Editing an antibody against a bacterial heme-binding protein

Our target is a bacterial heme-binding protein with this sequence: MDTLKVKTIHEITFAAAEQLLQFGLKEATKKDLKLSIAIVDRAGQLIAFARMDGASIVTVDVAIGKAKTGAYLQAPSKVFEDFINNGAPSMATTPGILPLQGGVPIIYNNEVIGAVGVSGSTGDSDNEMATNIAKAF

We start from this antibody variable fragment: VH: EVQLQQSGAELVKPGASVKLSCTASGFLIRLYLMHWVKQRPEKGLEWIGRIFPKFGFTKYDPKFQDKATITADTSSNTAYLQLSSLTSEDTAVYYCAGEYYYEMEYWGQGTTLTVSS VL: DIQMTQSPASLSASVGETVTITCRASGNIGNKLAWYQQKQGKSPQLLVYNAKFLADGVPSRFSGSGSGTQYSLKINSLQPEDFGSYYCQHYASQIYTFGGGTKLEIK

Predicted starting complex, target first:
């Protein structure tokens, strides 16, 4: 019988998300960066968040939006930003997507189980930090 | 264990086309950028282009824009490189490589293409 | 596009020596640079990413440095297994570009 009415999926736990957040905060401190860092589940719902002292107010919603975008796309937000900047600007209007690099999926056993979002530095620096946090899983 | 297995050596005539394959095991290519790289002994490594299989987004070095077509089949977990209008300049080893956040972290074993009369 | 000039094209050194390979980019690449090692007859392997960070499993005798347009790979206390070819590669634009390569031969 091949008809399945439900799926089994993996979700990142709060404990794992908190560990990733603490890793990100330590790395940001080492680099003298003032960031907001968000960890969301695979549905884009917030699990863990921190705004460092010195990170601007705008970084809060931007970090969360980048994390949601990584989860929704099941791909780094940088891939979508690159595509928009290279000839498809109308895709910037895709609902629910913040097409700014710095949103990165967390992968477990070939499955996206959540995502990281980072804001507060340059786009490249935000994306590098988000990538390093996701890899630390 | 992550592995990229490339198709076997090819001997083809000038003017023909060839399609090389690169099949991943241990990961899903739909989560990766898949790259193709050309190597001739005296020229070193040359980047041909990449694909993000999930969305089908491609980018090529302009030198290869009219020579190469990169495709992917996520159901078979395989990336492809098609080379057209073959000449002796296309004789080389061709590598596929996978990238998820790092530059080309995983490499296939290479496929030798020989274009000869 | 951003061009990469890698030097030297070839280098001979003895086991135990320290060697440095350099890459110059024609424009600022913001540390978006990787180093690869290719042993004879084998596929390339990633050594360094983002100019300075070692890939998993790479011995600590390798180190990357640089910024802007100038970057270096340093190999301390050269070992017999280190001979082969080395390539830099930038990813600062939509077109990735490799340097011309350095063949490292052991005396």
């Amino acid at each position: 019988m091949d008809t399945l009415k439900v799926k089994t999926i993996h979700e990142i736990t709060f404990a794992a998300a908190e560990q990733l957040l603490q890793f990100g905060l330590k790395e940001a401190t080492k680099k003298d960066l003032k960031l907001s860092i968000a960890i969301v589940d695979r549905a884009g719902q917030l699990i863990a968040f921190a705004r460092m002292d010195g990170a601007s107010i705008v970084t809060v919603d931007v970090a969360i939006g980048k994390a949601k975008t990584g989860a929704y796309l099941q791909a780094p937000s940088k891939v979508f930003e690159d595509f928009i900047n290279n000839g498809a600007p109308s895709m910037a209007t895709t609902p629910g997507i913040l097409p700014l690099q710095g949103g990165v999926p967390i992968i477990y056993n070939n499955e996206v189980i959540g995502a990281v979002g980072v804001s507060g530095s340059t786009g490249d620096s935000d994306n590098e930090m988000a990538t390093n946090i996701a890899k630390a899983f | 264990e992550v592995q990229l297995q490339q198709s076997g050596a090819e001997l083809v005539k000038p003017g023909a086309s060839v399609k090389l394959s690169c099949t991943a095991s241990g990961f899903l290519i739909r989560l990766y950028l898949m790259h193709w790289v050309k190597q001739r002994p005296e020229k070193g490594l040359e980047w041909i282009g990449r694909i993000f299989p999930k969305f089908g987004f491609t980018k090529y070095d302009p030198k290869f824009q009219d020579k190469a077509t990169i495709t992917a089949d996520t159901s078979s977990n395989t990336a492809y490189l098609q080379l057209s209008s073959l000449t002796s300049e296309d004789t080389a080893v061709y590598y596929c490589a996978g990238e998820y956040y790092y530059e080309m972290e995983y490499w296939g074993q290479g496929t030798t293409l020989t274009v000869s009369s | 596009d951003i061009q990469m000039t890698q030097s030297p094209a070839s280098l001979s050194a003895s086991v135990g020596e320290t060697v440095t390979i350099t890459c110059r980019a024609s424009g600022n690449i913001g540390n978006k640079l990787a180093w690869y090692q290719q042993k004879q007859g084998k596929s390339p392997q990633l050594l360094v990413y983002n100019a300075k960070f070692l890939a998993d499993g790479v011995p600590s005798r390798f180190s990357g440095s640089g910024s802007g347009t100038q970057y270096s790979l340093k190999i301390n206390s050269l070992q017999p297994e280190d001979f082969g070819s080395y390539y830099c590669q930038h990813y600062a634009s939509q077109i990735y570009t490799f340097g011309g390569g350095t063949k490292l031969e052991i005396k």

The site is mostly helical. Heavy-chain F52, F55 and F57 cover a hydrophobic patch made of target L73, A75, V79 and F83, while the first heavy-chain loop lies against target I107 and N110. The third heavy-chain loop and the light chain meet a polar stretch that includes target D124, E128 and K135. Numbering runs sequentially along each chain. All structures and binding effects here are computed estimates, and confirming them would take experiments.

We begin with heavy-chain F57I/light-chain Y49E, which is predicted to bind more weakly than the start. Originally, heavy-chain F57 rests on target V79 and F83, and light-chain Y49 hydrogen-bonds to target K135. The variant cannot be placed reliably on the target, so we can only suspect that these interactions suffer. We keep the starting design.

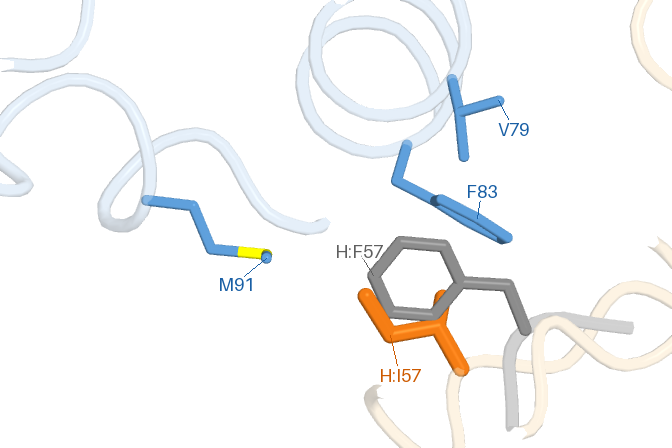
Heavy-chain F57I beside target V79, F83 and M91, with the old side chain gray, the new one orange and target residues blue. In every panel, a dashed line is a polar contact in that particular model; the text counts only contacts that most of the models share.

Next comes heavy-chain L33Y/light-chain A92K, and it ranks far better. Heavy-chain L33 has no lasting contact, whereas the tyrosine reaches target V79 and hydrogen-bonds to target D82. A ring tipped with a hydroxyl plausibly suits this boundary between greasy and charged surface. Light-chain position 92 has no stable partner before or after, and light-chain Q94 leaves target N86. We cannot separate the edits, and both enter the best design so far.

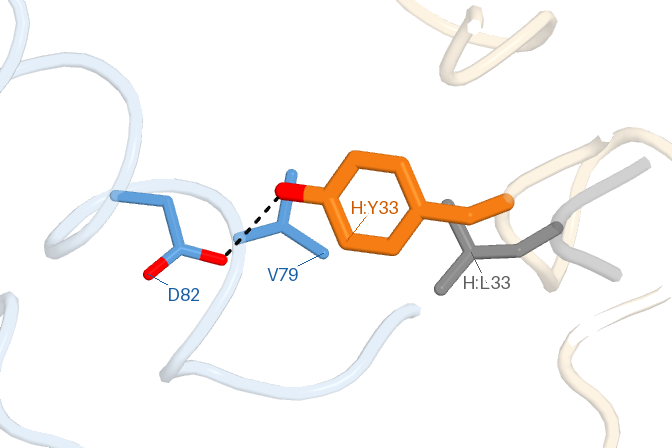
Heavy-chain L33Y with target V79 and D82.

With heavy-chain F52Y/light-chain K32M, we expect a weaker binder. Either ring at heavy-chain position 52 lies against target A75 and V79. Light-chain methionine still touches target D124 but cannot form the lysine's salt bridge, and the bridge from light-chain D56 to target K135 also disappears. Lost charge pairing may outweigh the hydrogen bonds gained elsewhere. Neither edit stays.

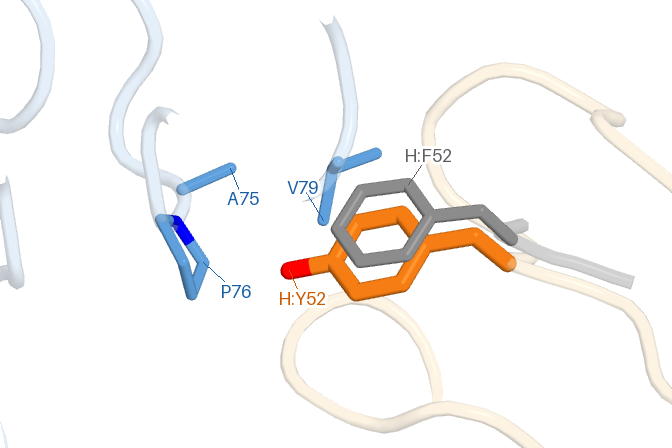
Heavy-chain F52Y with target A75, P76 and V79.

Heavy-chain L28A/light-chain K52D ranks about level with the best design so far. Alanine touches target N110 as leucine does, and heavy-chain R30 gains a hydrogen bond to that residue's backbone. Light-chain position 52 makes no consistent contact with either charge. The leucine's bulk seems dispensable, but this variant is not adopted.

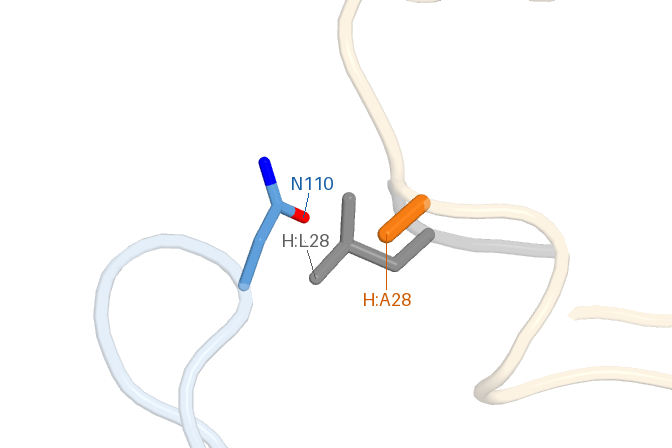
Heavy-chain L28A beside target N110.

Now take heavy-chain L28A/light-chain F53D, which is predicted to bind more tightly. The alanine's backbone hydrogen-bonds to target N110, and heavy-chain R30 and L31 also engage that residue, perhaps because the loop settles closer. The light-chain edit looks unfavorable, replacing a ring against target E128 with a nearby like charge. Heavy-chain Y33 also loses its hydrogen bond to target D82, and light-chain K32 its salt bridge to target D124. The contacts thus explain the gain only partly. Both edits carry forward.

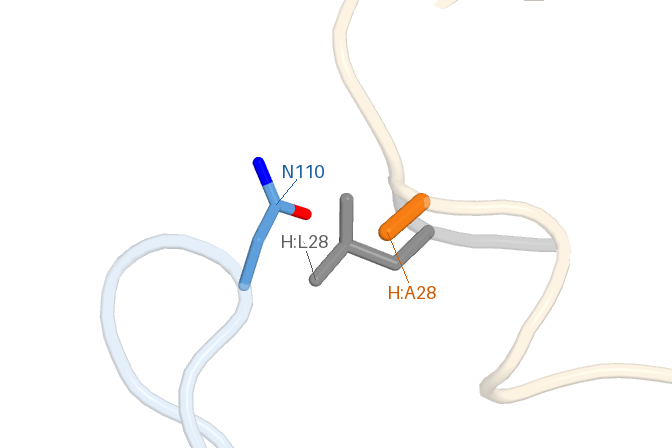
Heavy-chain L28A beside target N110.

Heavy-chain Y32V/Y102W leaves predicted binding essentially unchanged. Heavy-chain position 32 has no regular partner in either form. At heavy-chain position 102, tyrosine only grazes target T131, while tryptophan spreads over target T131, N132 and K135. Losses elsewhere may offset that, including a salt bridge that light-chain K92 by now makes with target D124. We take neither edit.

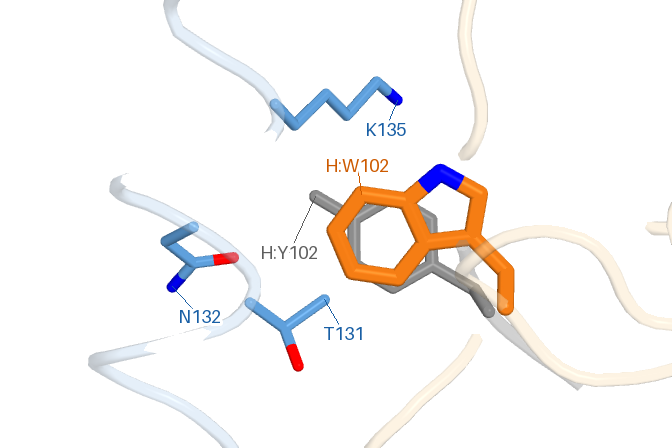
Heavy-chain Y102W with target T131, N132 and K135.

The variant heavy-chain A28S/L31G ranks worse. Serine only brushes target N110, without the alanine's backbone hydrogen bond, and glycine gives up the leucine's contact with target I107 and N110. Heavy-chain R30 lets go of target N110 too. Glycine removes hydrophobic surface and adds flexibility, which may loosen this loop despite polar contacts recovered elsewhere. The best design so far stands.

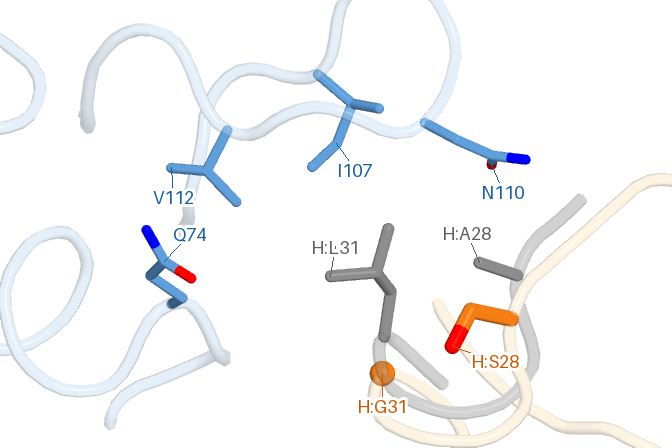
Heavy-chain A28S/L31G with target Q74, I107, N110 and V112.

Turning to light-chain N50L/Q94K, the prediction is weaker binding. Leucine sits against target E128 but cannot hydrogen-bond to it as asparagine does. The glutamine bonds to the backbone of target D82, whereas lysine hardly reaches target D82 or N86. A positive charge near an acid apparently need not replace a well-placed hydrogen bond, though either edit could be responsible. Both are dropped.

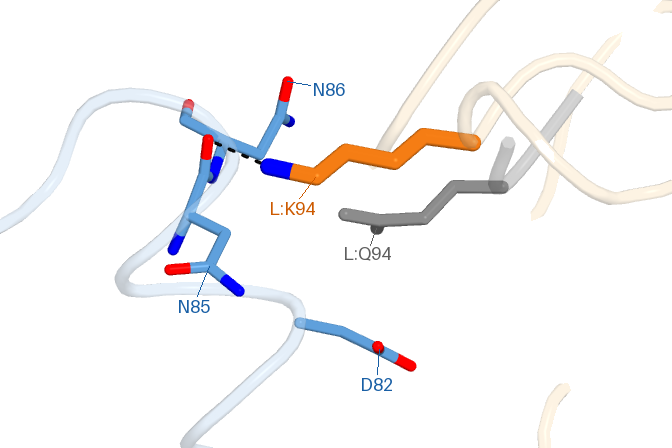
Light-chain Q94K with target D82, N85 and N86.

Heavy-chain E105T/light-chain K52D is expected to be a stronger binder. Neither position holds a contact with the target, before or after. Elsewhere, heavy-chain Y101 picks up target A134, heavy-chain Y102 meets target P76, and the hydrogen bond to target E128 passes from light-chain N50 to light-chain N31. An indirect adjustment of the loops is possible, but the contacts establish no cause. This becomes the best design so far.

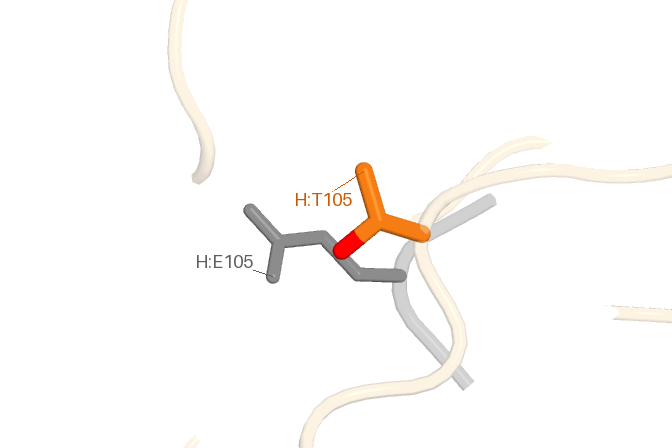
Heavy-chain E105T, with no target residue near enough to be drawn.

For heavy-chain A28D/L31Q, the ranking is worse. Aspartate still touches target N110, but the backbone hydrogen bond goes, as does the bond from heavy-chain R30. Glutamine keeps only target I107 of the leucine's partners. These more polar side chains seem to disturb the loop's fit around target N110, and we leave them out.

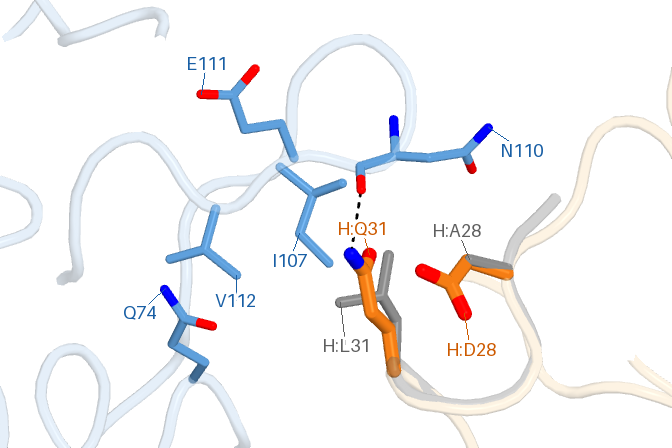
Heavy-chain A28D/L31Q with target Q74, I107, N110, E111 and V112.

Heavy-chain F52P/Y101H is predicted to bind far more weakly, and the whole antibody shifts on the target. The phenylalanine covers target A75, P76 and V79, while proline meets target V79 and F83. The tyrosine lies along target T131, A134 and K135, while histidine ends up at target D124 and E128. Hydrogen bonding to target N110 is lost as well. One or both of the original rings probably help set the antibody's orientation, and we retain them.

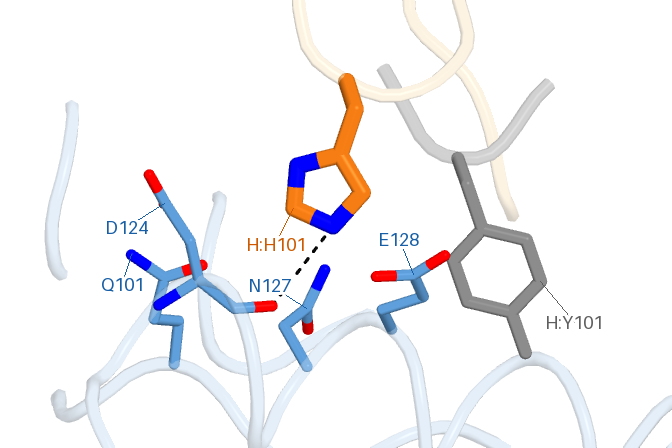
Heavy-chain Y101H with target Q101, D124, N127 and E128, the old binder superimposed on the new pose.

We then try heavy-chain Y33I/K59T, which ranks worse. Isoleucine loses the tyrosine's contact with target V79, echoing the original leucine at this position. Threonine scarcely reaches target N86, to which the longer lysine hydrogen-bonds. Heavy-chain F52 and F55 lose some packing too. Reach may matter at both edited positions, and neither edit is kept.

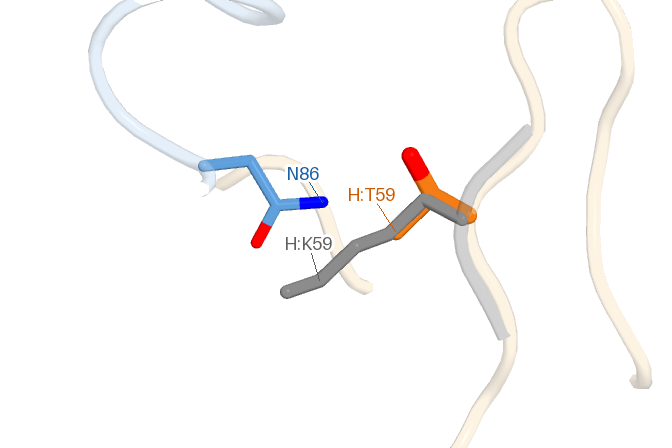
Heavy-chain K59T beside target N86.

From heavy-chain Y100D/Y101Q we expect a weaker binder. Both tyrosines lie against target K135, whose long side chain offers a surface for rings. Aspartate finds no lasting partner despite its complementary charge. Glutamine touches and hydrogen-bonds to target K135 but abandons target T131 and A134. Aromatic coverage seems worth more here than the new polar bond, so the tyrosines remain.

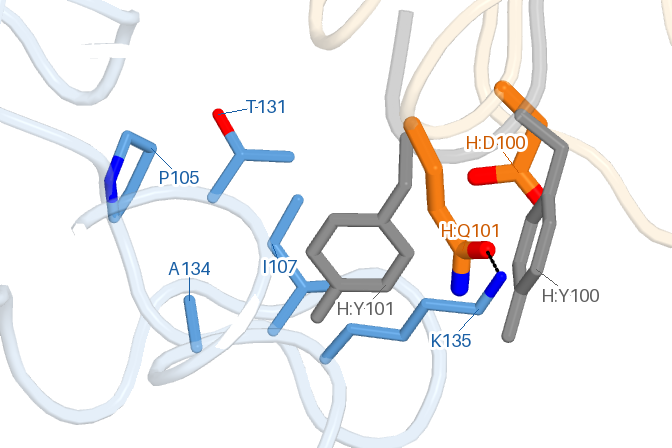
Heavy-chain Y100D/Y101Q with target P105, I107, T131, A134 and K135.

Heavy-chain Y33P/F57I ranks far worse. Proline loses the tyrosine's hold on target V79, and isoleucine touches only target F83 where phenylalanine spans target V79, F80 and F83. The salt bridge from heavy-chain R50 to target D82 also breaks. Thinner coverage of the hydrophobic patch is a likely reason, and proline may distort the backbone besides. We discard the pair.

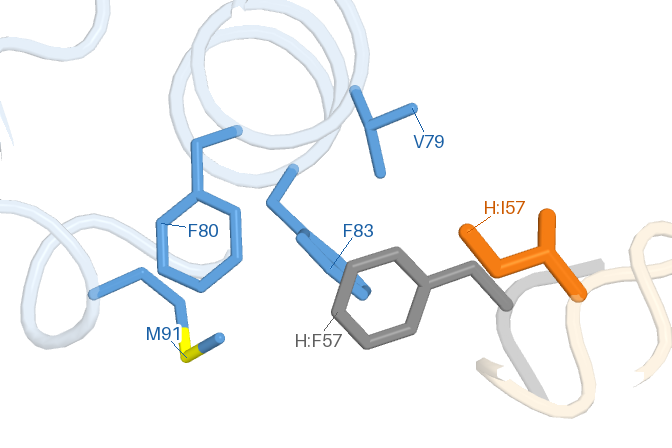
Heavy-chain F57I with target V79, F80, F83 and M91.

The best design overall therefore carries heavy-chain L28A/L33Y/E105T and light-chain K52D/F53D/A92K. It ranks far better than the start, and its interface is predicted with confidence.

Here is its sequence: VH: EVQLQQSGAELVKPGASVKLSCTASGFAIRLYYMHWVKQRPEKGLEWIGRIFPKFGFTKYDPKFQDKATITADTSSNTAYLQLSSLTSEDTAVYYCAGEYYYEMTYWGQGTTLTVSS VL: DIQMTQSPASLSASVGETVTITCRASGNIGNKLAWYQQKQGKSPQLLVYNADDLADGVPSRFSGSGSGTQYSLKINSLQPEDFGSYYCQHYKSQIYTFGGGTKLEIK

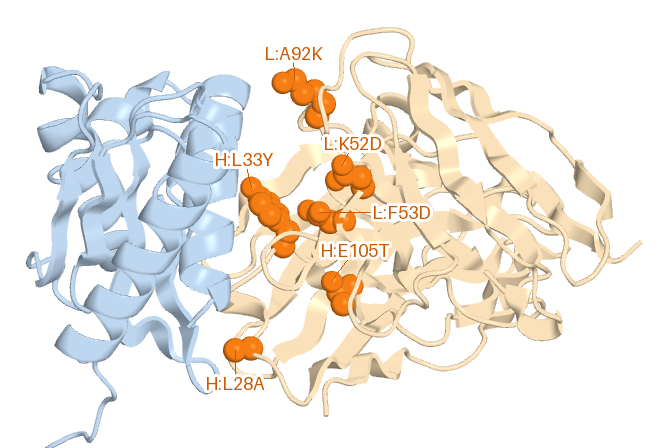
The final complex, with the target pale blue, the binder pale orange and side chains that differ from the start as orange spheres.

So what does this target want? Since the edits come in pairs, our reading of any single position is an inference. The predictions favor aromatic rings at heavy-chain Y33, F52 and F57, which join heavy-chain F55 over the hydrophobic patch around target V79. They also favor tyrosines at heavy-chain positions 100 and 101, against the helix bearing target K135. Near target I107 and N110, they favor a small alanine at heavy-chain position 28 together with hydrophobic heavy-chain L31, in a loop that keeps its backbone hydrogen bonding.

Around these, the preferred model places polar partners: heavy-chain R50 and light-chain Q94 at target D82, heavy-chain K59 at target N86, light-chain Y49 at target K135, and light-chain K32 and K92 at the acidic target E128 and D124. The predictions argue against trading the central rings for proline or smaller side chains, putting glycine or glutamine at heavy-chain position 31, and replacing the light chain's salt-bridging or hydrogen-bonding residues with hydrophobic ones.